User: The target is a BON domain-containing protein from Chloroflexota, possibly just one domain of it.

Target sequence: MIETKTTQSDIDIQAALRQVLTSAEYAPLTHDRRHVEIAVQDGVVTVSGHVKTPQTVLYLRNRAATIPGVKAVQIENLFDDETIRREVGKVIPYGVQVRVEYGTVILTGQIPQDTSVEELVKRVALVPGVHRVITTF

Starting nanobody, numbered sequentially rather than by antibody convention: QVQLQESGGGLVQAGGSLRLSCAGSGRLSDYAALAWFRQAPGKEREFVSSIDNLYGLTVYRDSVKGRFTIARDNAANAVYLQMNSLKPEDTAVYYCAAIAEKTSRAYWGQGTQVTVSS

The two are predicted to dock like this:
């Protein structure tokens, strides 16, 4: 078995990405960076976590792709609250309001009399990127 | 692999405007995103702007937001960077990049020099 090992090139890529996350280049990262994780293995960058908007997802992918030594960038586990809110909106009943904070979905308002809160929470939790569902019901 | 060629650079006075163009040897609409970067002597290449090809979402470096506009023209197979209110700090070689859909790998043009005099 060959165990994966961090190379010096991977260390350099990670350092460059930390500089991107903390730079003044793109202001939305000032708050969002606390919810983002980066892993580098054999020149493949994996960016995961939560940001507020799809523009920030695209910025991170495109920016990482340009760092010397990067061979690929994987973002399938990087989510944005705007998209999550939209997708959650498709699976909730009328009268329910949605707010999303870095993958935490907060459901408020009123549900139909015959709606199971447990089944609603399960449906919402299936939306990609949902960490947690909180209801006021 | 796509080959990219920038054009439209030159010398301009501060406050002036330039429009950069980037043409591709293959269909640029097949890429996930198109982007502009720039590099001044002795500095690292830095992000300027990008446009997502599927939804057209744009992203800008903060220092150029409101002054620069990225636009794509699929019929011309090109991406443009309209640069207004230019400052000496914008002086750099400007590079076009195409970001591959599956790998997100970047393919680069050769660059065009933009020089902004005070």
């Amino acid at each position: 078995m060959i165990e994966t090992k961090t190379t010096q090139s991977d260390i350099d890529i990670q350092a460059a990405l930390r500089q991107v996350l903390t730079s003044a280049e793109y202001a939305p990262l000032t708050h969002d960076r606390r919810h983002v994780e980066i892993a580098v293995q054999d020149g493949v960058v994996t960016v995961s976590g939560h940001v507020k908007t799809p523009q920030t997802v695209l910025y991170l992918r495109n920016r990482a792709a340009t760092i010397p030594g990067v061979k690929a960038v994987q973002i399938e586990n990087l989510f944005d609250d705007e998209t999550i809110r939209r997708e959650v909106g498709k699976v909730i009943p009328y009268g329910v309001q949605v707010r999303v904070e870095y993958g935490t979905v907060i459901l408020t308002g009123q549900i139909p009399q015959d709606t199971s809160v447990e089944e609603l929470v399960k449906r919402v939790a299936l939306v990609p990127g949902v960490h947690r569902v909180i209801t006021t019901f | 692999q796509v080959q990219l060629q920038e054009s439209g650079g030159g010398l301009v006075q501060a406050g002036g405007s330039l429009r950069l163009s980037c043409a591709g040897s293959g269909r640029l609409s097949d890429y996930a995103a198109l982007a502009w970067f720039r590099q001044a002597p002795g500095k690292e290449r830095e992000f300027v702007s990008s446009i997502d090809n599927l939804y057209g979402l744009t992203v800008y470096r903060d220092s150029v937001k409101g002054r620069f506009t990225i636009a794509r023209d699929n019929a011309a197979n090109a991406v443009y960077l309209q640069m207004n209110s230019l400052k000496p700090e914008d002086t750099a070689v400007y590079y076009c990049a195409a970001i591959a859909e599956k790998t997100s790998r970047a393919y680069w043009g050769q660059g065009t020099q933009v020089t902004v005099s005070s």

Reply: All structures and outcomes here are computed predictions, with no lab measurement behind them.

User: The binder's Ala33, in CDR1, grazes target Arg61 and Asn62. How would A33S change the interaction?

Reply: It is predicted to strengthen it, so this variant becomes the parent. Ser33 hydrogen-bonds to target Asn62, and binder Ser104 and the Ala100 backbone gain hydrogen bonds to target Arg61. A small hydroxyl probably suits this polar spot.

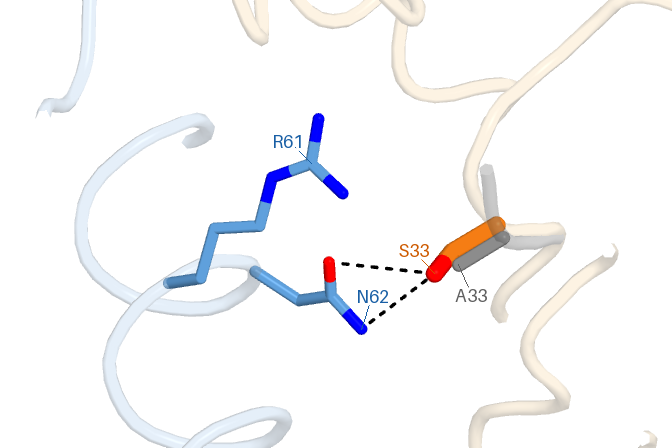
A33S beside target Arg61 and Asn62, with the old side chain gray, the new one orange and target residues blue. These views use one predicted model apiece and draw its polar contacts as dashes; some don't hold up in repeat predictions, and the text doesn't count them.

User: In CDR3, Lys102 has no steady contact and Ala106 brushes target Ala65 and Thr66. Does K102G+A106Y bind better or worse than the parent?

Reply: Far worse, by prediction, and no reliable pose emerges. Tyrosine may crowd the target helix, or glycine may loosen the loop.

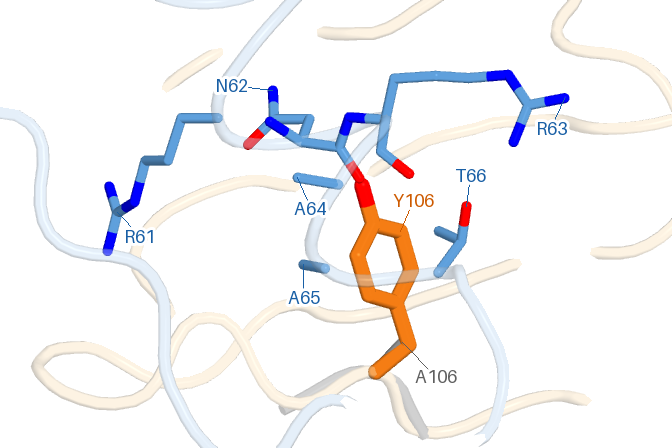
A106Y overlaid on the parent's pose, with target Arg61 through Thr66.

User: CDR2's Thr58 skims target Gln55, while CDR3's Ser104 hydrogen-bonds to target Arg61 and rests on Val73. With T58N+S104E, is binding tightened or loosened?

Reply: Loosened, in the model. Asn58 still skims Gln55, and Glu104 lies against target Arg61, Ala72 and Val73 without serine's hydrogen bond. Binder Ser33 and Asp52 engage target Arg61, but backbone hydrogen bonds from binder Ala100 to that arginine and binder Thr103 to Val73 disappear. The longer glutamate may displace CDR3.

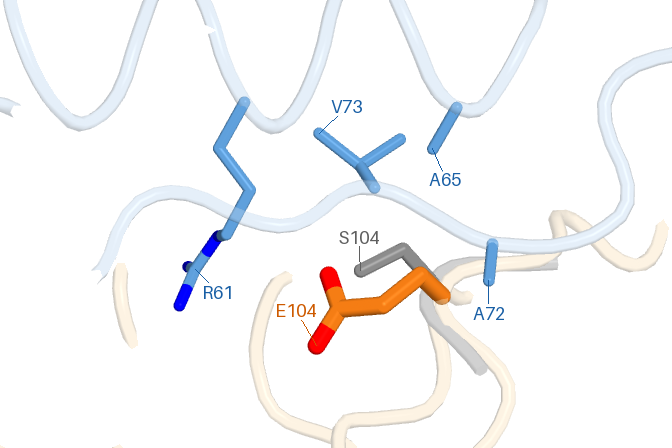
S104E with target Arg61, Ala65, Ala72 and Val73.

User: CDR3's Ile99 sits against target Ala65, and Ala106 grazes Ala65 and Thr66. What does I99L+A106Q do to affinity?

Reply: It sharply reduces predicted affinity, leaving no trustworthy pose. Both variants enlarging position 106 fare badly, which suggests limited room, though neither isolates that substitution.

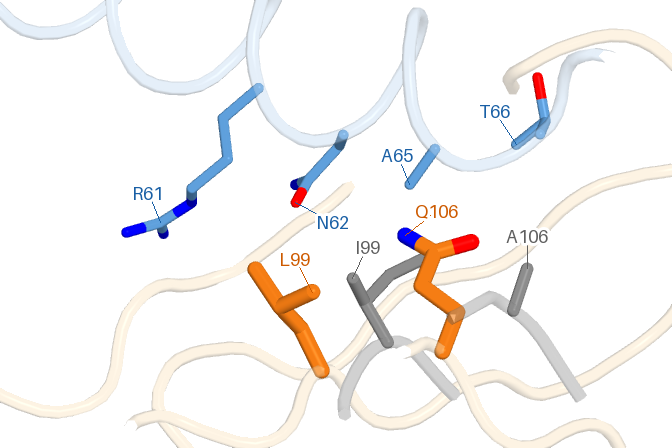
I99L+A106Q with target Arg61, Asn62, Ala65 and Thr66.

User: CDR2's Val59 nestles against target Tyr26, Gln55 and Tyr59, and Ile99 meets target Ala65. How would V59P+I99L change the interaction?

Reply: It is expected to weaken it greatly, with no dependable pose. Proline could distort the binder's strand, but I99L is shared with the previous variant and may contribute.

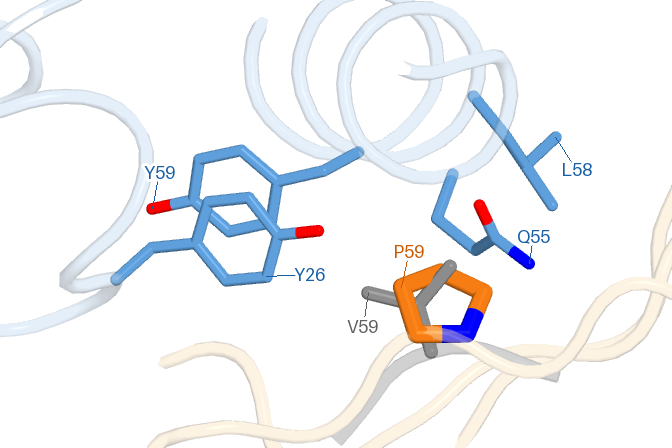
V59P with target Tyr26, Gln55, Leu58 and Tyr59.

User: CDR2's Leu57 leans on target Pro54 and Leu58. Is L57I better or worse for binding?

Reply: Neither; the prediction is about the same, and the parent stays. Ile57 keeps both contacts and adds target Gln55, so this patch seems to accept either aliphatic shape.

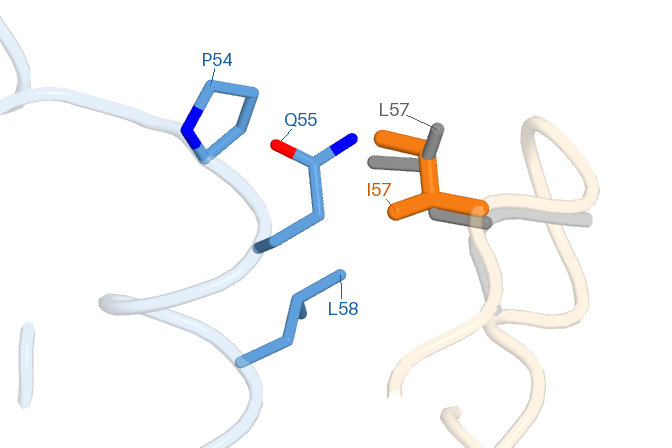
L57I with target Pro54, Gln55 and Leu58.

User: Ser33 hydrogen-bonds to target Asn62, and CDR2's Asp52 rests against target Leu58. Does S33T+D52L tighten or loosen binding?

Reply: It loosens modelled binding greatly, and the pose becomes uncertain. Threonine keeps a hydroxyl but adds a possibly crowding methyl, while leucine removes a charge. Either could be responsible.

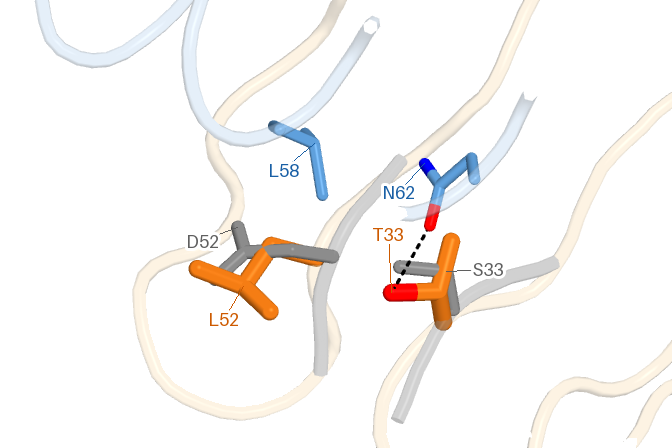
S33T+D52L with target Leu58 and Asn62.

User: CDR2's Leu54 makes no lasting contact, and Ile99 touches target Ala65. What does L54A+I99T do to affinity?

Reply: It raises predicted affinity, and both substitutions carry forward. Ala54 remains out of contact, while Thr99 hydrogen-bonds to target Asn62. Binder Ser50 and Leu57 gain packing against target Leu58 and Gln55 respectively, although binder Ala100 loses its backbone hydrogen bond and binder Glu46 nears the like-charged target Glu25. Another hydroxyl for Asn62 is a plausible reason, but L54A may also matter.

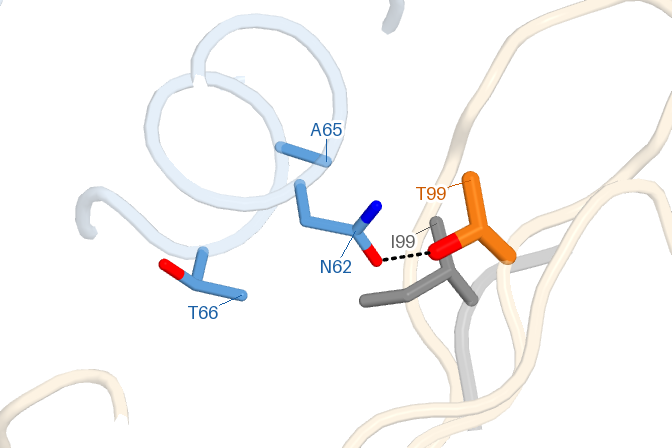
I99T with target Asn62, Ala65 and Thr66.

User: Leu57 now covers target Pro54, Gln55 and Leu58, and CDR3's Arg105 just reaches target Lys71. How would L57F+R105E change the interaction?

Reply: It would weaken it, according to the prediction. Phe57 retains only Pro54, and Glu105 forms no salt bridge with Lys71. The flat ring probably fits less well than an aliphatic side chain, though the charge reversal could contribute.

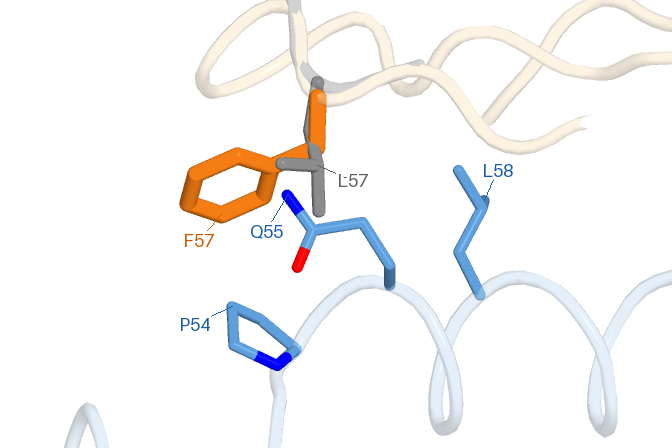
L57F with target Pro54, Gln55 and Leu58.

User: Ser33 hydrogen-bonds to target Asn62, and Thr58 lightly touches target Gln55 and Leu58. Does S33V+T58E bind better or worse?

Reply: Much worse in the model, which finds no convincing pose. Valine lacks the hydroxyl and branches like threonine, so crowding is plausible, but the glutamate's effect cannot be separated.

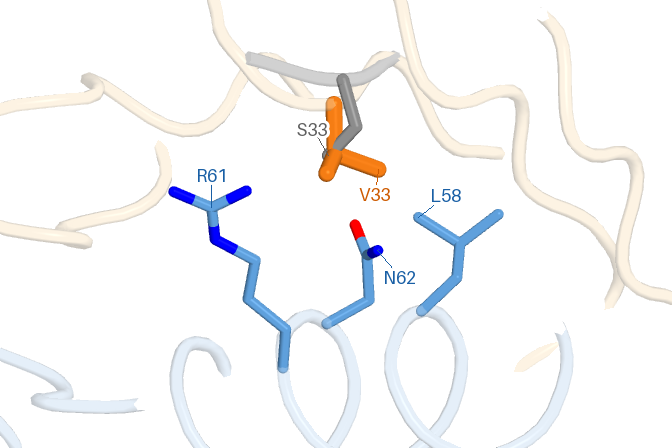
S33V overlaid on the parent's pose, with target Leu58, Arg61 and Asn62.

User: CDR2's Ser50 touches target Leu58 and hydrogen-bonds to Asn62, and CDR3's Glu101 has a backbone hydrogen bond to target Arg61. With S50A+E101R, is binding tightened or loosened?

Reply: Tightened, by the look of the prediction, making this the parent. Ala50 keeps the Leu58 contact but gives up the hydrogen bond, and Arg101 retains the backbone bond. These contacts don't explain the gain.

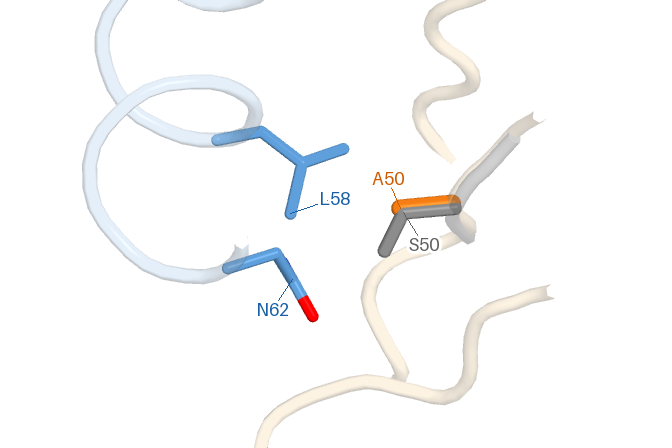
S50A with target Leu58 and Asn62.

User: Ser33 still hydrogen-bonds to target Asn62. What does S33L alone do to affinity?

Reply: Computed affinity falls steeply, and no reliable pose remains. Since alanine is tolerated without that hydrogen bond, leucine's bulk is the likely problem, consistent with the threonine and valine variants.

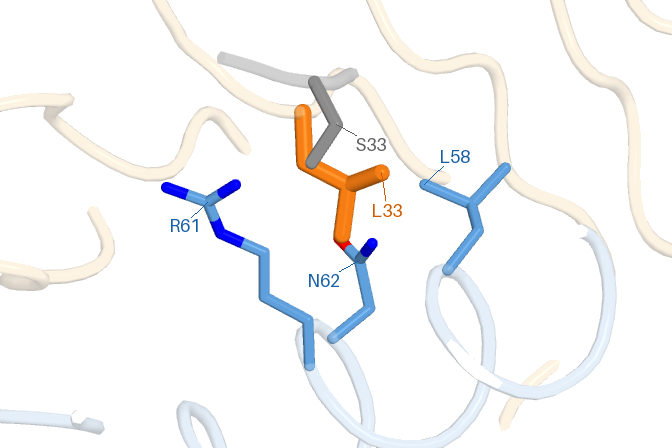
S33L overlaid on the parent's pose, with target Leu58, Arg61 and Asn62.

User: Asp52 lies against target Leu58, and Thr58 brushes target Gln55 and Leu58. How would D52L+T58L change the interaction?

Reply: It is predicted to weaken it severely, with no settled pose. Both variants containing D52L behave this way, hinting that position 52 needs polarity despite its hydrophobic neighbour.

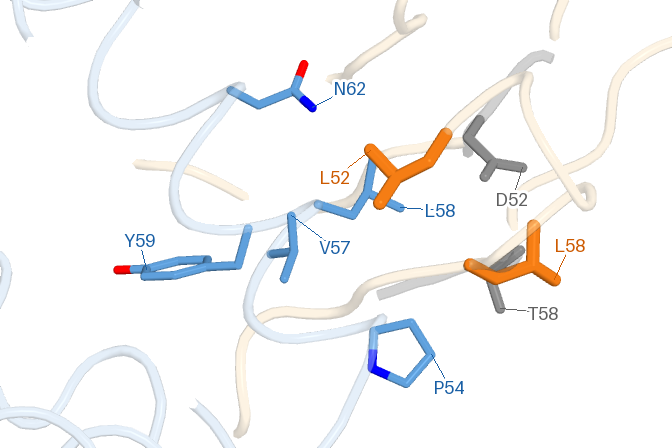
D52L+T58L overlaid on the parent's pose, with target Pro54, Val57, Leu58, Tyr59 and Asn62.

User: Starting from those same contacts, does D52R+T58S bind better or worse?

Reply: Worse; predicted binding drops. Arg52 and Ser58 keep their predecessors' contacts. Binder Ala50 gains target Asn62 and binder Glu46 leaves target Glu25, but binder Leu57 loses target Leu58. The long arginine may disturb CDR2's packing.

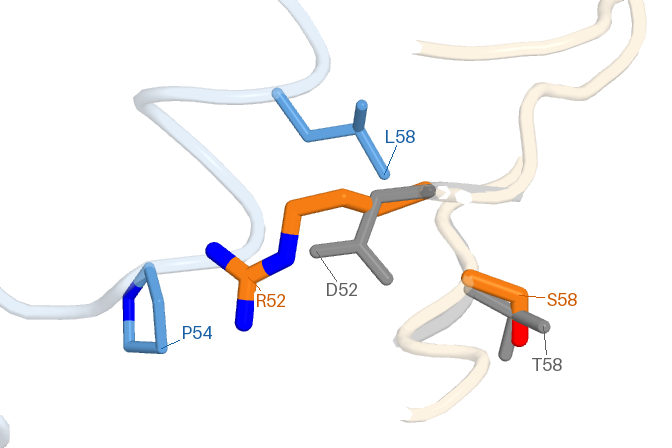
D52R+T58S with target Pro54 and Leu58.

User: Ala50 rests on target Leu58, which CDR2's Ile51 only grazes. Does A50L+I51Y tighten or loosen binding?

Reply: It loosens it greatly, as modelled. Leu50 touches target Leu58 and Asn62, while Tyr51 has no steady contact. Framework Phe37 and Phe47 gain target Arg63 and Glu25 respectively, but binder Leu57 loses target Gln55 and binder Val59 loses target Leu58. The added bulk probably shifts the binder.

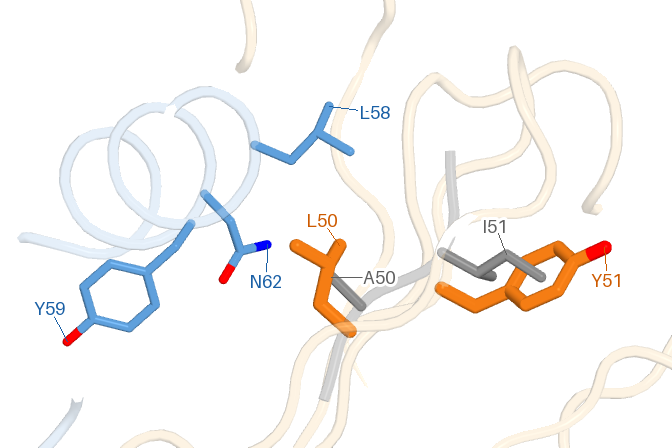
A50L+I51Y with target Leu58, Tyr59 and Asn62.

User: Which design is best overall, and what does this target want?

Reply: The best carries A33S+S50A+L54A+I99T+E101R, with a confident interface and far better predicted binding than the start.

Final sequence: QVQLQESGGGLVQAGGSLRLSCAGSGRLSDYASLAWFRQAPGKEREFVSAIDNAYGLTVYRDSVKGRFTIARDNAANAVYLQMNSLKPEDTAVYYCAATARKTSRAYWGQGTQVTVSS

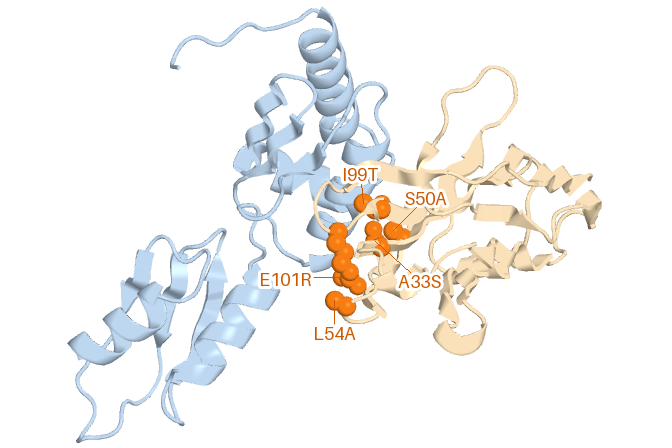
The whole final complex, with the target pale blue, the binder pale orange and side chains that differ from the start as orange spheres.

The predictions favor small side chains facing the target helix around Leu58 and Asn62: serine at binder position 33 for its hydrogen bond, alanine at 50 and aspartate at 52. They favor leucine or isoleucine at 57 and valine at 59 against the patch around target Gln55 and Leu58. In CDR3, they favor Thr99, Arg101 and a compact Ala106, with Ser104 hydrogen-bonding to target Arg61 and the Thr103 backbone pairing with target Val73.

The framework also contributes, though no variant tests it. Binder Arg61 forms a salt bridge with target Glu25, and binder Asp62 holds the target's Glu25 to Ala27 loop. Binder Phe47 meets target Tyr59, while binder Phe37 and Trp108 cover target Thr66.

The predictions argue most clearly against bulk at binder position 33. Less certainly, because these substitutions come in pairs, they disfavor large residues at 50, 51 and 106, leucine at 52 or 99, arginine at 52, phenylalanine at 57, proline at 59, glutamate at 104 and replacing Thr58.